Biochemist: The target is acyl carrier protein from Pseudomonas: MDNEALRNKLNVMIAEQLGISEQEVSRGYGGYGHTLENLGADEYDIISLLMALSGEFGISISDEDAQTLDTPKAIYEYILKQTKG

The starting nanobody, numbered sequentially along its chain, is: QVQLVESGGGLVQPGGSLRLSCAASGFTDRIRVMAWFRQAPGKEREGVSWLRIIDGSTTYVDSVKDRFTISRHNANNTVYLQMNMLKPEDTAIYYCAARFSASKNYEEERFRYWGQGTQVTVSS

Structural biologist: All the structures and binding outcomes we discuss are computed, and none is measured.

Biochemist: How does the first mutant fare, with R52N and I54V in CDR2 and S101N in CDR3?

Structural biologist: It comes out far behind in the prediction, without a reliable pose. In the parent, Arg52 hydrogen-bonds to the backbone of target Gly19, Ile54 grazes that glycine, and Ser101 hydrogen-bonds to target Asp45. Disturbing those polar contacts may be costly, but I cannot single out one mutation.

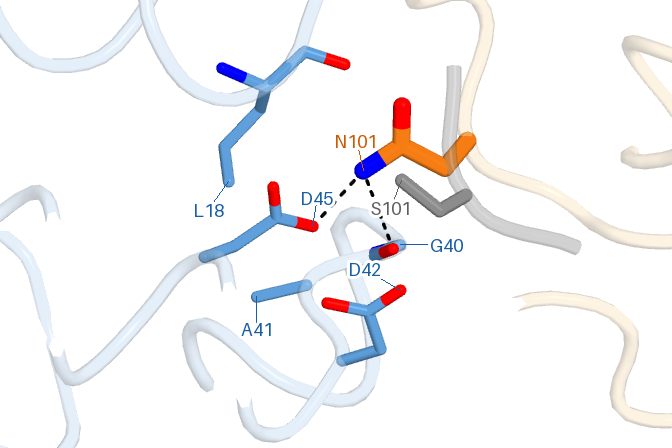
S101N near target Gly40, Asp42 and Asp45, with the old side chain gray, the new one orange and target residues blue. Only one of the repeated predictions is pictured each time, with dashes for its possible hydrogen bonds; the discussion ignores those that don't recur across predictions.

Biochemist: What about R52Y with F100Q in CDR3?

Structural biologist: Again far behind in the prediction, with no dependable placement. Phe100 only brushes target Gly40, so losing Arg52's backbone hydrogen bond is the likelier cause, though the mutations come together.

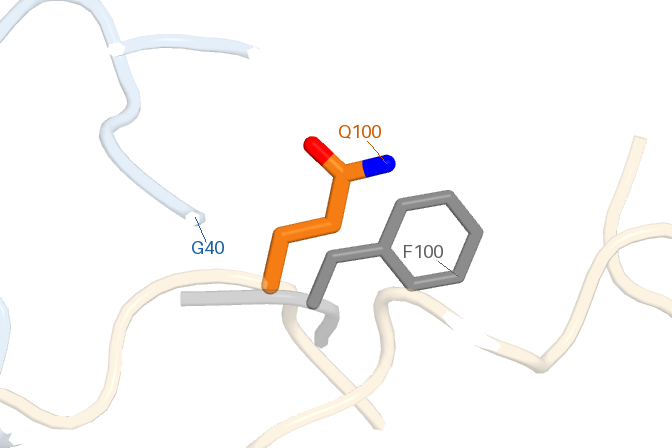
F100Q beside target Gly40.

Biochemist: And F100R, A102G and E109K, all in CDR3?

Structural biologist: This mutant comes out ahead in the prediction and becomes the parent. Ala102 rests against target Gly19, whereas Gly102 makes a backbone-to-backbone hydrogen bond with target Leu18. Lys109 packs against target Tyr44, which Glu109 hardly reaches. Arg100 stays peripheral, near target Asn38 and Gly40.

Elsewhere, the nanobody's Arg32 now lies against target Ile20, forms a salt bridge with Glu24 and hydrogen-bonds to the Leu39 backbone, while its Arg52 and Ser103 lose their hydrogen bonds. Added positive charge plausibly suits this acidic target, but the credit belongs to the set.

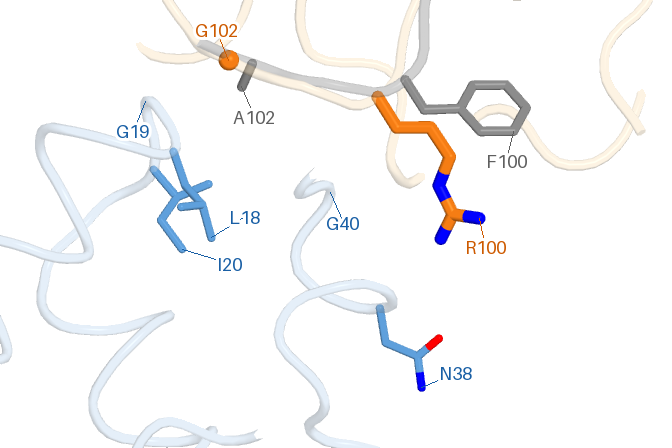
A102G and F100R near target Leu18, Gly19, Asn38 and Gly40.

Biochemist: What does R30K do in CDR1?

Structural biologist: It comes out level in the prediction, so Arg30 stays. Both arginine and lysine hydrogen-bond to the backbone of target Asn38, suggesting that either long, positive donor serves.

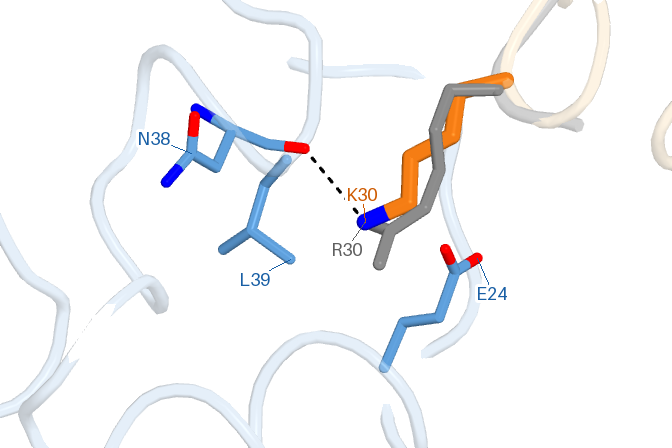
R30K with target Glu24, Asn38 and Leu39.

Biochemist: And S103N in CDR3?

Structural biologist: The prediction puts it ahead, and it is carried forward. Ser103 only skims target Gln17, Leu18, Gly19 and Asp45. Asn103 hydrogen-bonds to the Gln17 backbone and pairs its own backbone with that of Leu18. The amide probably reaches a backbone group at this helix end that serine cannot, outweighing the loss of the nanobody's Ile54 packing against target Ser21.

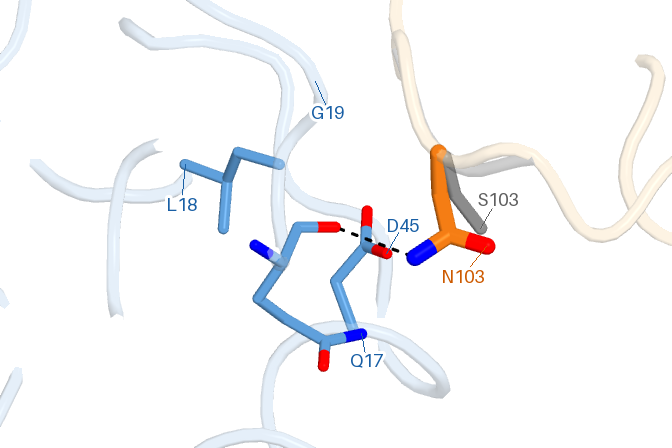
S103N near target Gln17, Leu18, Gly19 and Asp45.

Biochemist: What happens with N103Y?

Structural biologist: That mutant falls far behind in the prediction. Tyr103 leans on target Gln17, but the hydrogen bonds to Gln17 and Leu18 disappear. The ring seems too bulky to let the backbones meet.

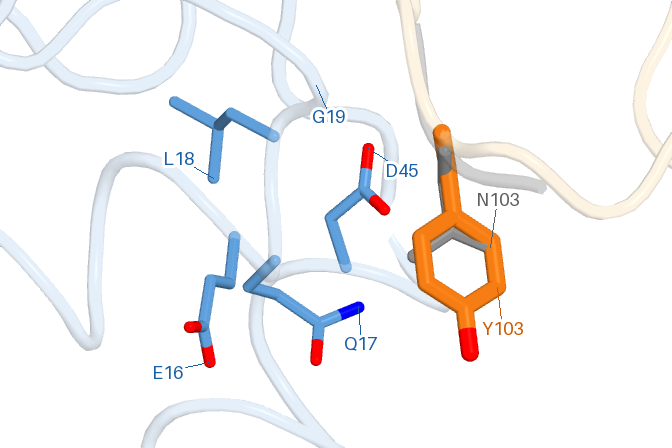
N103Y near target Glu16, Gln17 and Leu18.

Biochemist: How about R30E, R100H and S101N together?

Structural biologist: Far behind in the prediction, with no trustworthy pose. In the parent, Arg30 bonds to the backbone of target Asn38, Arg100 grazes Gly40, and Ser101 hydrogen-bonds to both the Gly40 backbone and Asp45. Losing positive charge against an acidic surface could hurt, as could enlarging the serine.

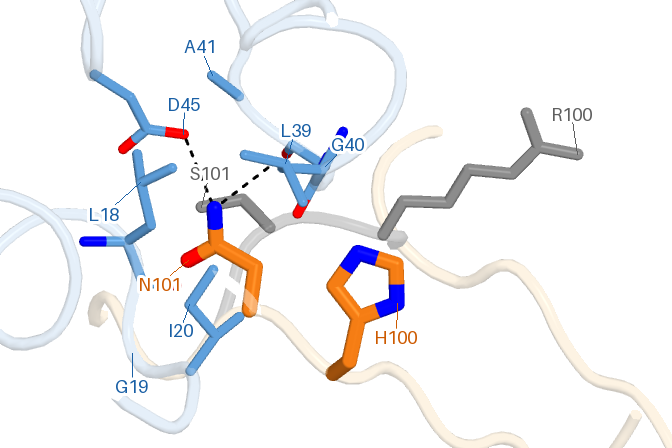
S101N and R100H near target Leu39, Gly40 and Asp45.

Biochemist: What does R32W bring to CDR1?

Structural biologist: It comes out far behind in the prediction. Trp32 packs against target Ile20, Leu39 and Gly40, but gives up arginine's salt bridge with Glu24 and hydrogen bond to Leu39. The nanobody's Ser101 also loses its backbone bond to Gly40. Extra hydrophobic contact apparently cannot replace that polar network.

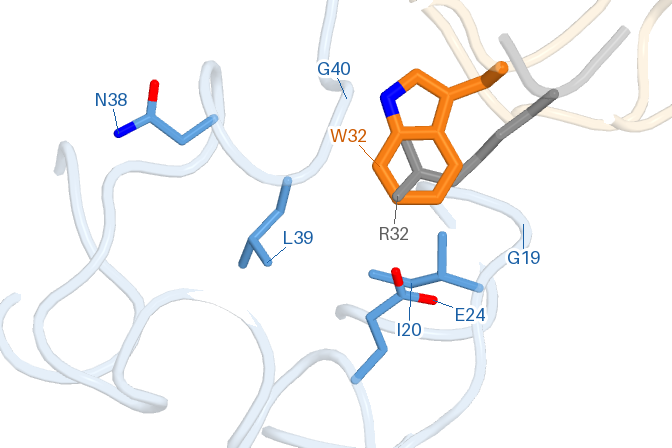
R32W among target Ile20, Glu24, Leu39 and Gly40.

Biochemist: And R100H paired with G102D?

Structural biologist: The pair lands far behind in the prediction, and its placement is uncertain. Arg100 has little contact to lose, but Gly102 bonds backbone to backbone with target Leu18. Aspartate might crowd that close approach, and both mutations make the loop less positive.

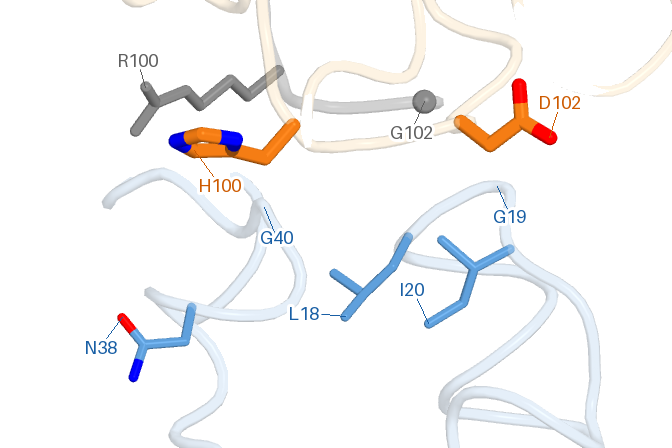
G102D and R100H near target Leu18, Gly19 and Gly40.

Biochemist: Where does N103V land?

Structural biologist: Far behind the parent in the prediction. Val103 packs against target Leu18 but makes neither of asparagine's hydrogen bonds. Since valine is small, bulk alone cannot explain this position. With tyrosine also trailing and serine tolerated, I infer a preference for compact, polar side chains.

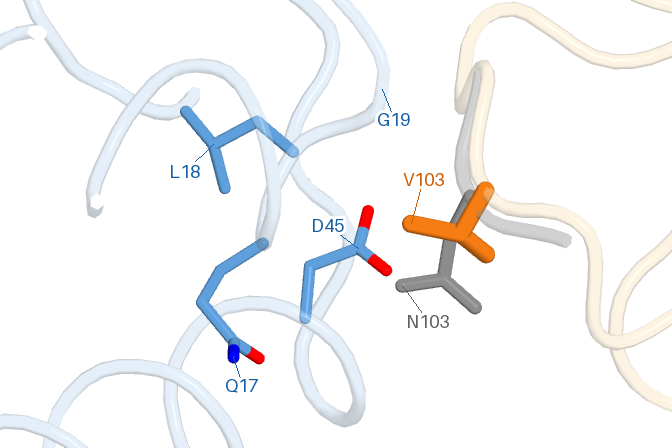
N103V near target Gln17, Leu18 and Gly19.

Biochemist: What about S101E alone?

Structural biologist: In the prediction it drops far behind, with no settled pose. Ser101 bonds to the Gly40 backbone and Asp45 of the target. Glutamate would replace a small hydroxyl donor with a longer, negative group near target Asp42 and Asp45, probably bringing both crowding and repulsion.

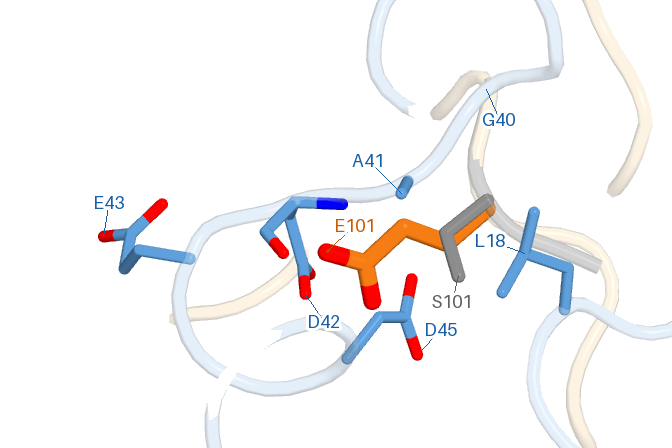
S101E laid onto the parent's pose, near target Gly40, Asp42, Glu43 and Asp45.

Biochemist: And K104Y with E108P, in CDR3?

Structural biologist: They come out ahead in the prediction, giving a new parent. Neither Lys104 nor Glu108 has a lasting target contact. Tyr104 just brushes target Gly19, and Pro108 still makes none, so the contacts do not explain the gain. Proline might stiffen the loop, but that is conjecture.

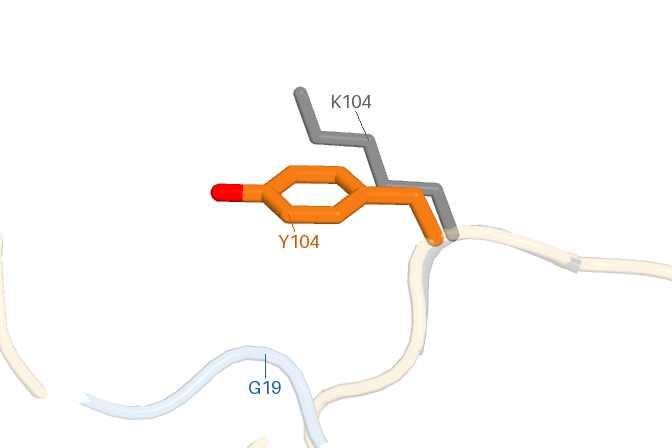
K104Y beside target Gly19.

Biochemist: How do S101N, G102D and N103V fare together?

Structural biologist: They finish far behind in the prediction, without a credible pose. The parent's stretch from 101 to 103 hydrogen-bonds to target Gly40, Asp45, Leu18 and Gln17, and all of that is put at risk. N103V is costly even alone, so this says little about the other mutations.

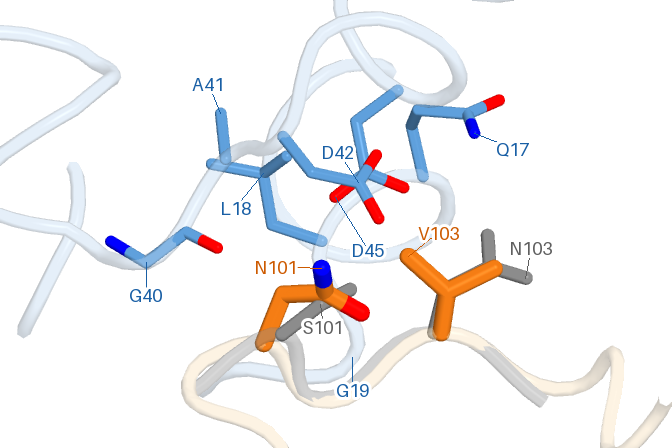
S101N and N103V laid onto the parent's pose, near target Gln17, Leu18, Gly40 and Asp45.

Biochemist: What of R30S, R32S and G102I?

Structural biologist: The prediction leaves this mutant far behind, with no clear placement. Arg30 only grazes target Asn38 in this parent, but Arg32 engages Ile20, Glu24 and Leu39, which serine is probably too short to span. Isoleucine at 102 could also obstruct the backbone pairing with target Leu18.

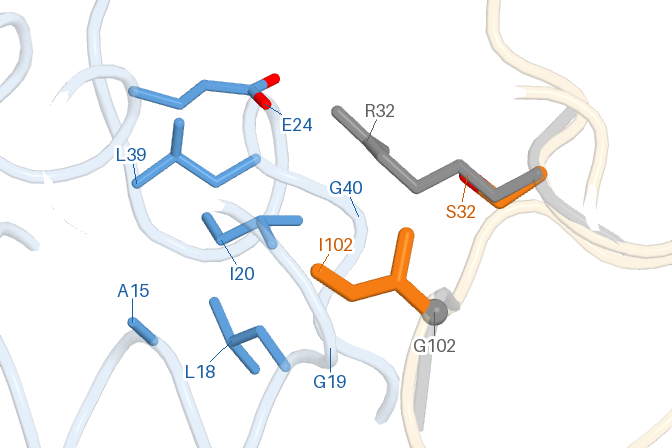
R32S and G102I laid onto the parent's pose, near target Leu18, Ile20, Glu24 and Leu39.

Biochemist: And S101G, G102D and R110S, within CDR3?

Structural biologist: Far behind in the prediction, and no pose is convincing. The parent's Arg110 forms salt bridges with target Asp42 and Asp45 and packs against Tyr44. This mutant removes that positive group and the Ser101 hydroxyl that bonds to Asp45, while adding an acid where Gly102 meets target Leu18. Any of these could contribute.

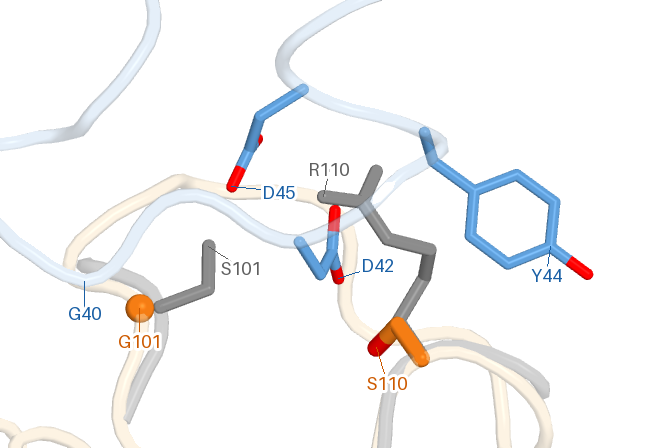
S101G and R110S laid onto the parent's pose, near target Gly40, Asp42, Tyr44 and Asp45.

Biochemist: What happens with R30H and R52L?

Structural biologist: This one comes out far behind in the prediction, also lacking a reliable pose. Arg30 has only a glancing contact with target Asn38, but in this parent Arg52 again hydrogen-bonds to the Gly19 backbone, which leucine's side chain cannot do. Every mutant replacing Arg52 trails, although each carries other mutations.

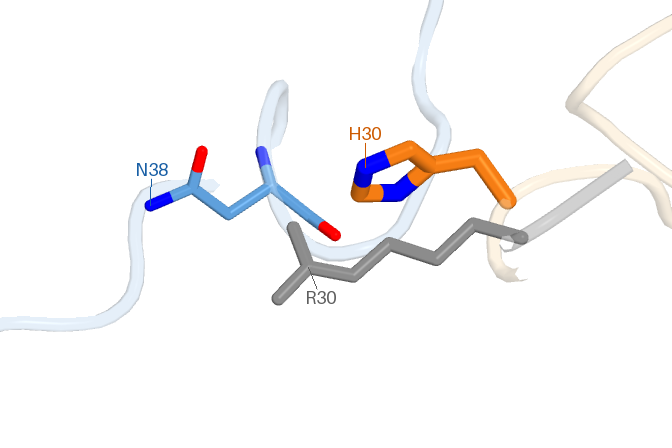
R30H beside target Asn38.

Biochemist: And K109W in CDR3?

Structural biologist: It draws level in the prediction, and Lys109 stays. Both side chains pack against target Tyr44, suggesting that either an aliphatic stem or a ring can supply this contact and that positive charge is dispensable here.

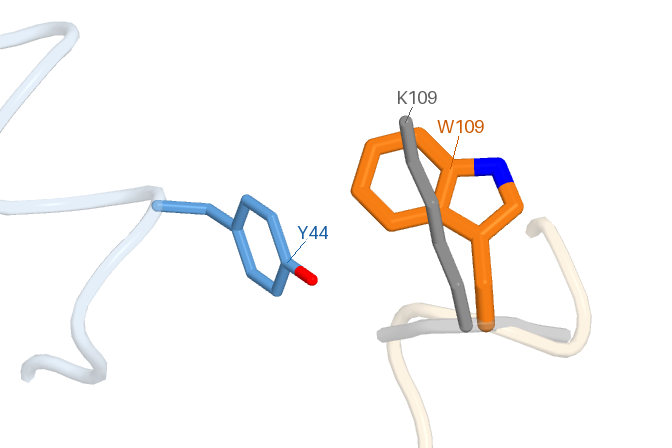
K109W beside target Tyr44.

Biochemist: Which design is best overall?

Structural biologist: The one carrying F100R, A102G, S103N, K104Y, E108P and E109K. It comes out far ahead of the start in the prediction, with a confidently modelled interface. Its sequence is: QVQLVESGGGLVQPGGSLRLSCAASGFTDRIRVMAWFRQAPGKEREGVSWLRIIDGSTTYVDSVKDRFTISRHNANNTVYLQMNMLKPEDTAIYYCAARRSGNYNYEPKRFRYWGQGTQVTVSS

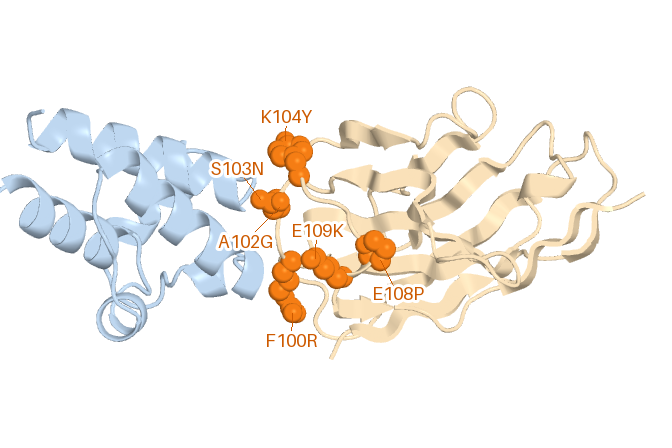
The final complex, with the target pale blue, the nanobody pale orange and side chains that differ from the start as orange spheres.

Biochemist: So what does this target want from a binder?

Structural biologist: The predictions favor hydrogen bonds to its exposed backbone, flanked by arginines that meet its acids. In CDR3, that means a small hydroxyl at 101, by target Gly40 and Asp45, glycine at 102, against Leu18, and asparagine at 103, for Gln17 and Leu18. They favor Arg32 for target Ile20, Glu24 and Leu39. Arg52 at target Gly19 and Arg110 at Asp42, Tyr44 and Asp45 also look worth keeping, though these, like position 102, change only in combinations.

There is more freedom at nanobody position 30, which accepts arginine or lysine, and at 109, where lysine or tryptophan can pack against target Tyr44. The predictions argue against an acid at 101, probably against bulky or acidic side chains at 102, and against trading the polar contacts at 32 and 103 for hydrophobic packing.